Side-chain changes in a minibinder against a STAS domain-containing protein

The target is a STAS domain-containing protein from Gammaproteobacteria.

Target sequence: MTNRTSFSCGENLDIAHANSMHQRLQKSLQKSAVIELKADKVSKADTAGLQLLAALAIEVTRRGGHLIWKKPSDTLLTTAQQLGLSQALMLENT

Starting minibinder sequence: MDEVRRELRILFDFQIYLFAYLFYRDDGDDEAIEEIKEEMKRFIDKYFLYDDAREYLKEMMEEAKSMTYQEVYEAFNEFLKREFRN

Co-folded model of the target and the binder:
């Protein structure tokens, strides 16, 4: 059984919040390579924000883990599809 | 098919590797760090044909060790402006 850790994405997945989000994700990675992402409140997303999460997906995979999405918002799903990142983000497993 | 969209996708994917490196930098062991660096160098060699651009990207990889996410994002965008200005 792999322990998991939870991470709340909040409302904004964009460049303005990316530094703090990167630091928070780094701390989650120190706890587990299986990260449960709560994304029900995501209402703004841009390229930089989704690229950060795609980079997270690469890193959890390297550590033998994966992402688990909880209630990804329509904004998140639509933006990921438009950027061609749905598979890289492991959103197609939900 | 859109050639511009295809070129933007290549650059888009390279940015994701730079951001993954920021995670490795802080927590990766030496072997994992070297593996991602070699993967990024192969990506650079495959998609960037000009020696000056390849050397800049490899130098930016080393400088990214001390940069924030936003700084890496902005540095890459300034590289793009330089490469495609003329």
């Amino acid at each position: 059984m792999t322990n998991r850790t939870s991470f709340s994405c909040g409302e904004n997945l964009d460049i303005a919040h990316a530094n703090s989000m990167h630091q928070r994700l780094q701390k989650s990675l120190q706890k587990s390579a299986v990260i449960e992402l709560k994304a029900d409140k995501v209402s703004k997303a841009d390229t930089a924000g989704l690229q950060l999460l795609a980079a997270l997906a690469i890193e959890v995979t390297r550590r033998g883990g994966h992402l688990i999405w909880k209630k990804p918002s329509d904004t998140l799903l639509t933006t990921a599809q438009q950027l061609g990142l749905s598979q890289a983000l492991m959103l197609e497993n939900t | 098919m859109d050639e511009v969209r295809r070129e933007l996708r290549i650059l888009f994917d390279f940015q994701i590797y730079l951001f993954a490196y920021l995670f490795y930098r802080d927590d990766g062991d030496d072997e994992a760090i070297e593996e991602i660096k070699e993967e990024m160098k192969r990506f650079i060699d495959k998609y960037f044909l000009y020696d000056d651009a390849r050397e800049y990207l490899k130098e930016m990889m080393e400088e990214a060790k001390s940069m924030t996410y936003q700084e890496v994002y902005e540095a890459f965008n300034e590289f793009l402006k330089r490469e495609f200005r003329n």

Binding has not been measured, and every structure and outcome described here is a computed prediction.

1. The first variant changes binder phenylalanine 19 to tyrosine, leucine 22 to arginine and aspartate 27 to glutamine. Predicted affinity is much lower than for the parent sequence, the best design so far, which is replaced only when a variant improves on it. In the parent, Phe19 rests against target Gln51, Leu22 grazes target His22 and Gln26, and Asp27 forms a salt bridge with target Arg63. The variant cannot be placed reliably on the target, so no single change can be blamed.

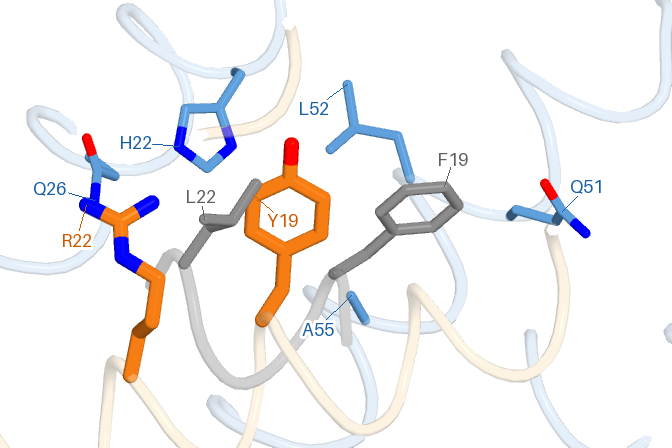
Phenylalanine 19 to tyrosine and leucine 22 to arginine near target His22, Gln26 and Gln51, with old side chains gray, new ones orange and target residues blue. The close-ups each come from a single predicted structure, whose polar contacts are dashed; the discussion ignores those that don't recur across predictions.

2. Changing arginine 9 to glutamate, alanine 20 to lysine and alanine 32 to aspartate is predicted to be severely damaging. No dependable complex emerges, but each change is a plausible cause. Glutamate cannot donate the hydrogen bonds that Arg9 gives to the target backbone at Leu83 and Gly84, lysine brings charge toward nonpolar target Ala55, and aspartate may weaken the binder's second helix.

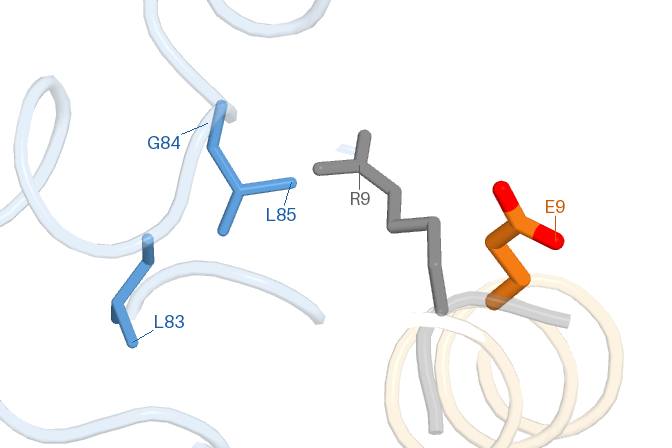
Arginine 9 to glutamate, with target Leu83, Gly84 and Leu85.

3. Alanine 20 to methionine, tyrosine 24 to glutamate and glutamine 70 to leucine are together predicted to be tolerated, without improving on the parent sequence. Met20 reaches beyond target Ala55 to Ile58, while Leu70 preserves the contacts with target Ile15 and Asn19. Glu24 trades hydrogen bonds to target Glu59 and Arg62 for a salt bridge with target Arg63, but lies near the like charge of Glu59. Gains and losses may cancel.

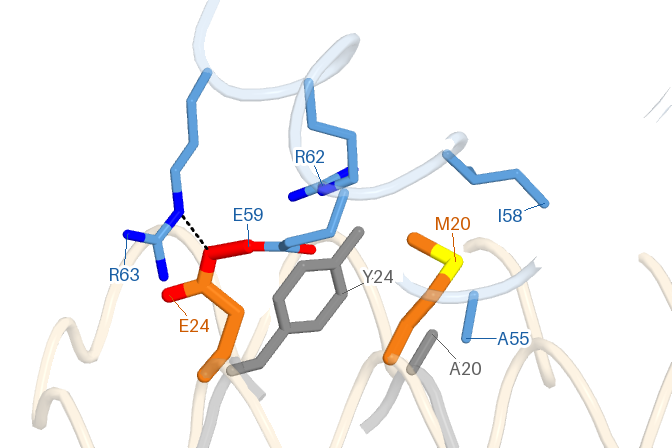
Tyrosine 24 to glutamate and alanine 20 to methionine, with target Ala55, Ile58, Glu59, Arg62 and Arg63.

4. Aspartate 27 to threonine leaves predicted affinity about the same and is not retained. The salt bridge to target Arg63 fades to a marginal contact, and a backbone hydrogen bond with target Gln26 shifts from binder Phe23 to Leu22. The bridge appears dispensable in this parent sequence.

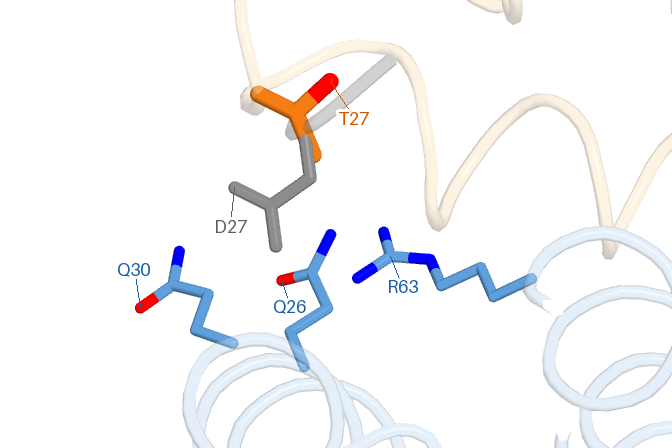
Aspartate 27 to threonine, with target Gln26, Gln30 and Arg63.

5. With tyrosine 73 to histidine, predicted affinity is much higher, and the variant becomes the parent sequence. Either ring, projecting from the binder's fourth helix, lies against target Ile15 and Ala48. Elsewhere, backbone hydrogen bonds rearrange and binder Phe19 gains contact with target Ala48 and Leu52. The smaller ring may let the first helix settle more closely onto this nonpolar patch.

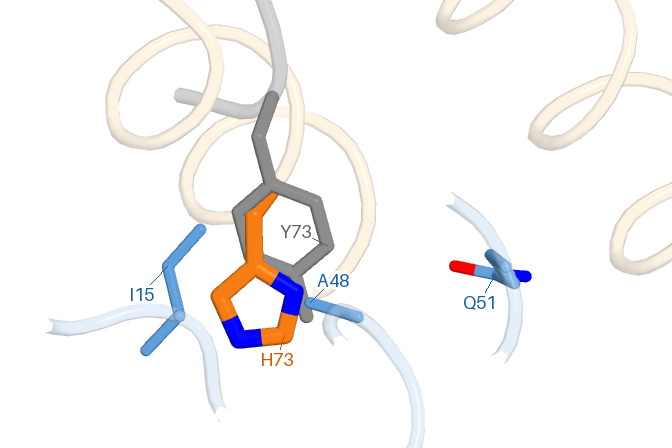
Tyrosine 73 to histidine, with target Ile15, Ala48 and Gln51.

6. Glutamate 35 to serine lowers predicted affinity. Glu35 reaches from the binder's second helix to form a salt bridge with target Arg62, whereas the short, neutral serine makes no lasting contact. Loss of the charge pair is the likely cost.

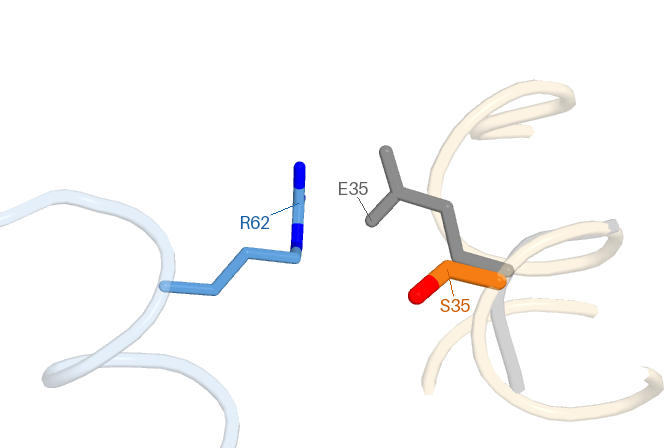
Glutamate 35 to serine, with target Arg62.

7. Phenylalanine 19 to threonine is predicted to be highly damaging. The ring covers target Ala48, Gln51 and Leu52, while threonine meets Leu52 and Ala55, and binder Phe12 loses its backbone hydrogen bond with target Gln51. A small, polar side chain probably leaves this largely hydrophobic surface underfilled.

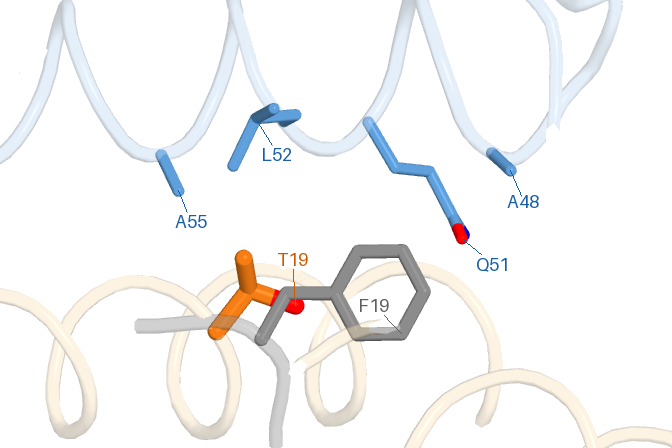
Phenylalanine 19 to threonine, with target Ala48, Gln51, Leu52 and Ala55.

8. For alanine 32 to glutamine, glutamate 35 to tyrosine and glutamine 70 to tyrosine, predicted affinity is far lower. Gln32 stays peripheral and Tyr70 still meets target Ile15, but Tyr35 gives up the salt bridge to target Arg62. Binder Phe19 also withdraws from target Ala48 and Leu52. These losses echo variants 6 and 7, although their shares cannot be separated.

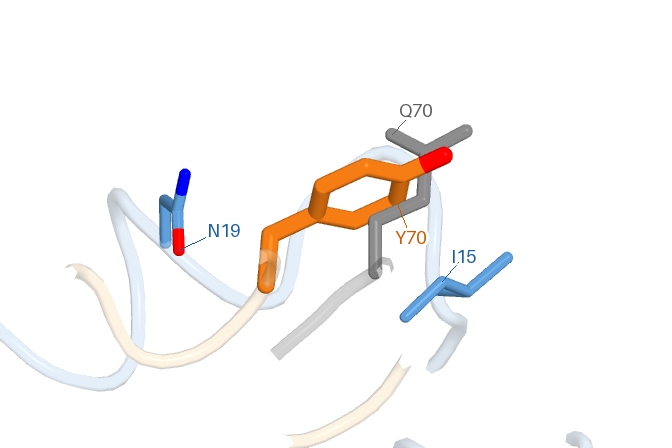
Glutamine 70 to tyrosine, with target Ile15 and Asn19.

9. A variant combining isoleucine 16 to tryptophan, aspartate 27 to asparagine and aspartate 29 to tyrosine has much lower predicted affinity. Its position on the target is uncertain. In the parent sequence, Ile16 fits against target Gln51, Ala54 and Ala55, where tryptophan may be too bulky. Tyrosine also cannot reproduce the salt bridge from the binder's loop residue Asp29 to target Arg62.

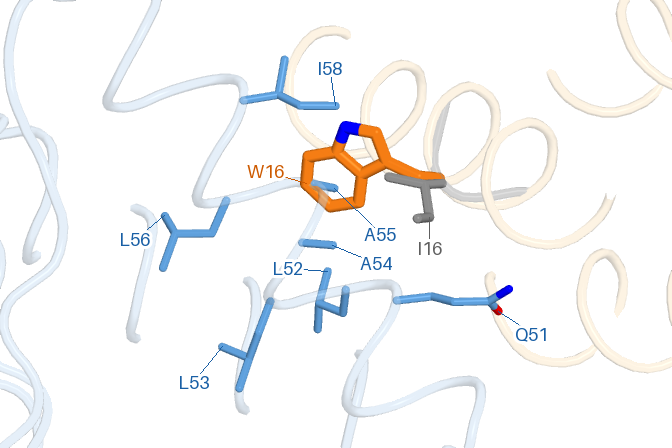
Isoleucine 16 to tryptophan, overlaid on the parent's pose, with target Gln51, Ala54, Ala55 and Ile58.

10. Aspartate 26 to glycine is predicted to be strongly damaging. Asp26 lies against target His22 and hydrogen bonds to it, whereas glycine only skims target Gln26. Removing the side chain probably costs a polar anchor, and glycine's flexibility may also loosen the end of the binder's first helix.

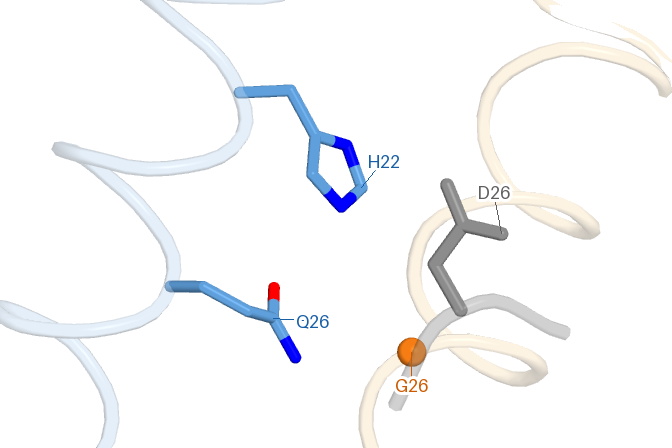
Aspartate 26 to glycine, with target His22 and Gln26.

11. After isoleucine 16 to leucine, tyrosine 17 to phenylalanine and glutamate 35 to isoleucine, predicted affinity is far lower. In the parent sequence, Ile16 sits by target Ala54 and Ala55, Tyr17 touches target Ile58, and Glu35 pairs with target Arg62. Losing that charge pair probably contributes, but without a reliable model of the complex the two conservative changes cannot be assumed harmless.

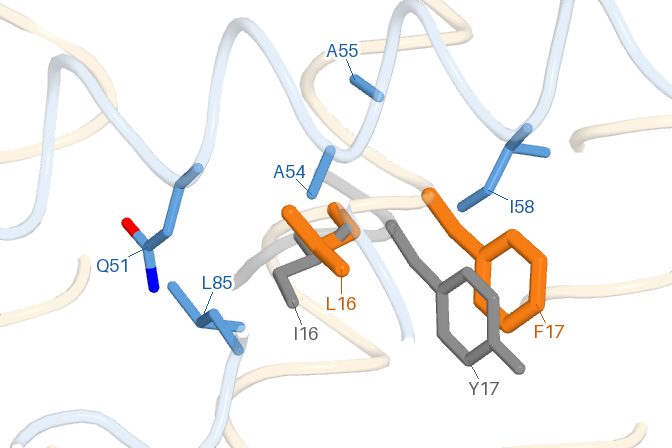
Isoleucine 16 to leucine and tyrosine 17 to phenylalanine, with target Gln51, Ala54, Ala55 and Ile58.

12. Aspartate 26 to leucine sharply lowers predicted affinity. Leucine still touches target His22 but cannot hydrogen bond to it, and the bridge from binder Glu35 to target Arg62 disappears. Because helix-favoring leucine suffers as glycine does, the missing polar interaction is the simpler explanation for both.

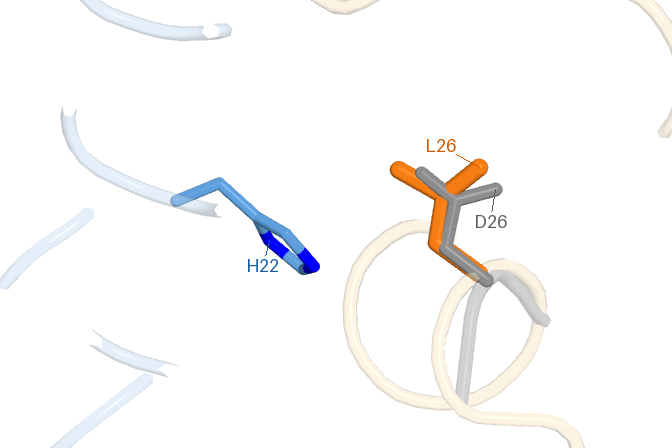
Aspartate 26 to leucine, with target His22.

13. Alanine 20 to leucine, phenylalanine 23 to isoleucine and tyrosine 69 to valine are jointly predicted to be advantageous, and all enter the parent sequence. Leu20 spans target Ala55 and Ile58. Ile23 keeps contact with target His22 and Leu56 but shifts from Leu25 and Leu29 toward Leu52, Ala55 and Glu59. Val69 meets target Ile15 and Asn19, where tyrosine reaches Ala18, His22 and Leu52. Redistributing hydrophobic bulk may improve the fit, though no change can be credited alone.

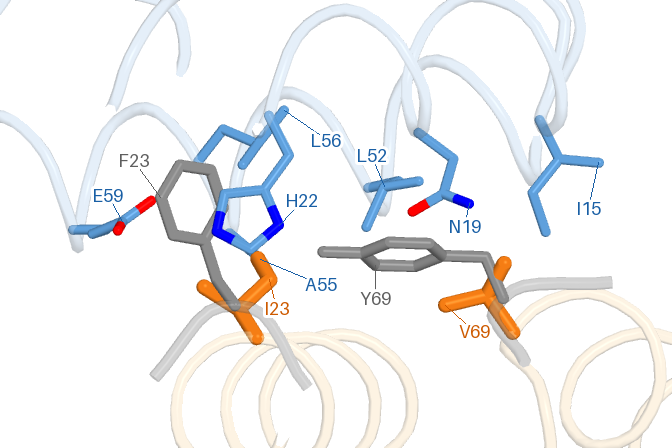
Phenylalanine 23 to isoleucine and tyrosine 69 to valine, with target Ile15, Asn19, His22, Leu52 and Ala55.

14. Changing glutamine 15 to glycine, aspartate 29 to glycine and glutamate 35 to isoleucine is predicted to be very damaging. The bound arrangement is unresolved. The changes remove Gln15, which leans on target Gln51, and the Asp29 bridge to target Arg62, a residue that binder Glu35 now only brushes. Glycine could also destabilize the first helix.

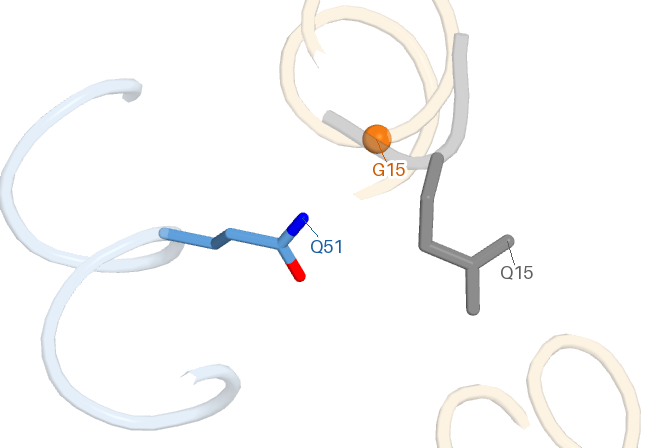
Glutamine 15 to glycine, with target Gln51.

15. With phenylalanine 12 to leucine, aspartate 27 to serine and valine 69 to leucine, predicted affinity is much lower. Leu12 loses the ring's packing against target Thr47, Gln51, Leu83 and Leu85. Ser27 loses the aspartate's hydrogen bonds to target His22 and Gln26 and its bridge to Arg63. Leu69 gains contact with target Leu52 as binder Ile23 loses it. Any of these could contribute.

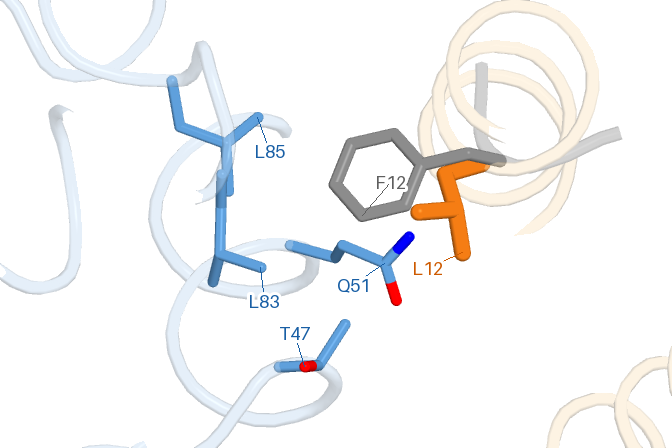
Phenylalanine 12 to leucine, with target Thr47, Gln51, Leu83 and Leu85.

16. Aspartate 27 to threonine, made in the current parent sequence, is predicted to be damaging. Threonine merely grazes target Gln26 and Glu59, whereas aspartate hydrogen bonds to target His22 and Gln26 and pairs with Arg63. The same change is tolerated in variant 4, where Asp27 has only the salt bridge, suggesting that its value has grown as the surrounding interface has shifted.

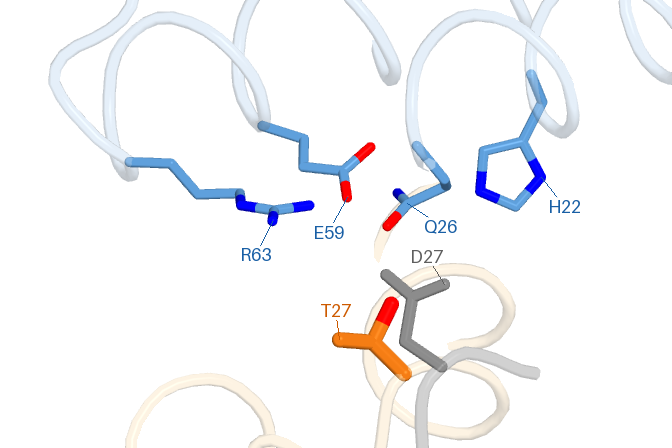
Aspartate 27 to threonine, with target His22, Gln26, Glu59 and Arg63.

17. Isoleucine 23 to leucine gives lower predicted affinity. Leucine stays against target His22 and Ala55 but leaves Leu52, Leu56 and Glu59, and new hydrogen bonds, including a backbone bond with target Gln26, apparently fail to compensate. As the side chains are isomers, shape probably matters here beyond hydrophobicity.

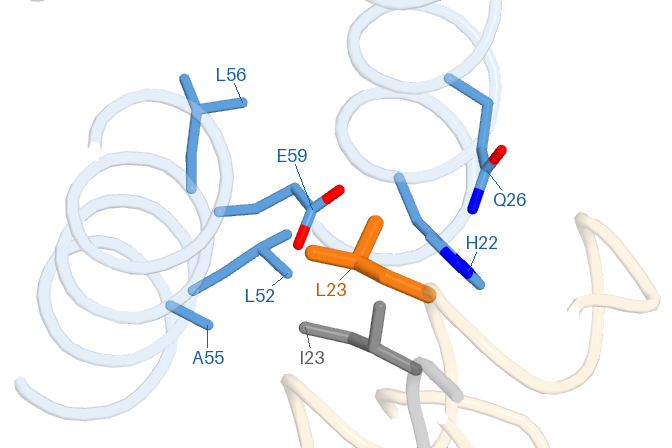
Isoleucine 23 to leucine, with target His22, Leu52, Ala55, Leu56 and Glu59.

18. Phenylalanine 12 to glycine, glutamine 15 to glutamate and glutamate 62 to lysine yield higher predicted affinity, and all are carried forward. Gly12 gives up the ring's packing, but binder Glu15 and Arg9 now hydrogen bond to target Gln51. Arg9 also settles against target Leu85 while releasing the backbone of Leu83, perhaps using space the ring vacates. Binder Lys62 makes no persistent target contact. The individual effects are unknown, but Phe12 is evidently dispensable in this combination.

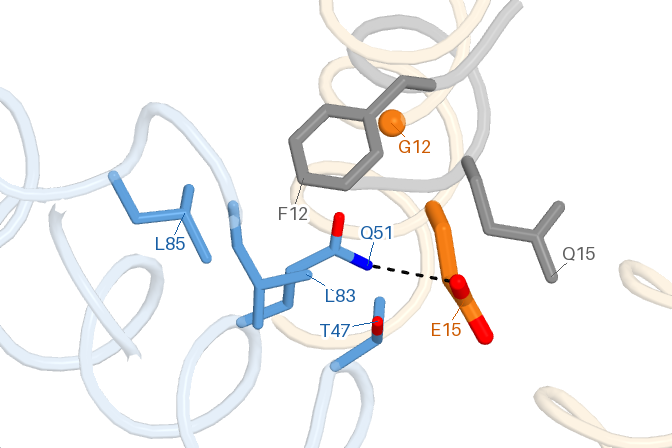
Phenylalanine 12 to glycine and glutamine 15 to glutamate, with target Thr47, Gln51, Leu83 and Leu85.

19. The combination of leucine 8 to isoleucine, isoleucine 23 to leucine and lysine 65 to proline is predicted to be damaging. Residue 23 moves from target Ala55 and Gln26 to His22, and binder Arg9 loses its hold on target Gln51, Gly84 and Leu85. Binder positions 8 and 65 have no stable target contact before or after, though proline may disturb the third helix. Variant 17 suggests that Leu23 accounts for some of the loss.

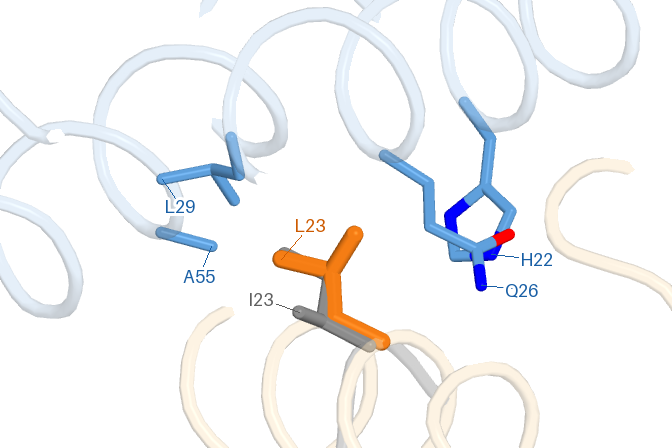
Isoleucine 23 to leucine, with target His22, Gln26, Leu29 and Ala55.

The best design overall is variant 18, whose predicted affinity is much higher than that of the starting sequence and whose interface is modelled with confidence. It differs from the start by Gly12, Glu15, Leu20, Ile23, Lys62, Val69 and His73.

Final sequence: MDEVRRELRILGDFEIYLFLYLIYRDDGDDEAIEEIKEEMKRFIDKYFLYDDAREYLKEMMKEAKSMTVQEVHEAFNEFLKREFRN

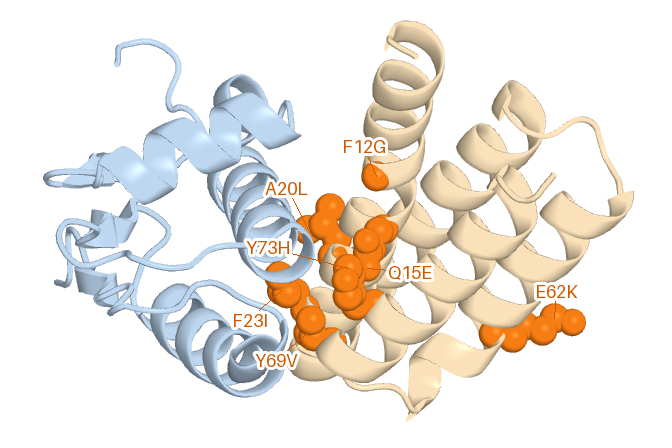
The final complex, with the target pale blue, the binder pale orange and side chains that differ from the start as orange spheres.

The predictions favor a binder whose first helix lays a hydrophobic face along the target helix running from Ala48 to Ile58. Ile16, Phe19, Leu20 and Ile23 form that face, and single changes support an aromatic ring over threonine at 19 and isoleucine over leucine at 23. On the fourth helix, histidine is strongly preferred to tyrosine at 73, beside target Ile15 and Ala48, while binder Val69 and Gln70 cover the region around target Asn19.

Around this core, the predictions favor polar and acidic partners: binder Asp26 for target His22, Asp27 for target Gln26 and Arg63, and a carboxylate near target Arg62, supplied in the final design by Asp29. Binder Arg9 and Glu15 hydrogen bond to target Gln51, and Tyr24 to target Glu59 and Arg62, although these positions are varied only in combinations. The changes to avoid are those that strip the acidic side chains from positions 26, 27 and 35 or shrink Phe19 and, less certainly, those that add bulk at 16, introduce charge at 20 or reverse the charge at 9.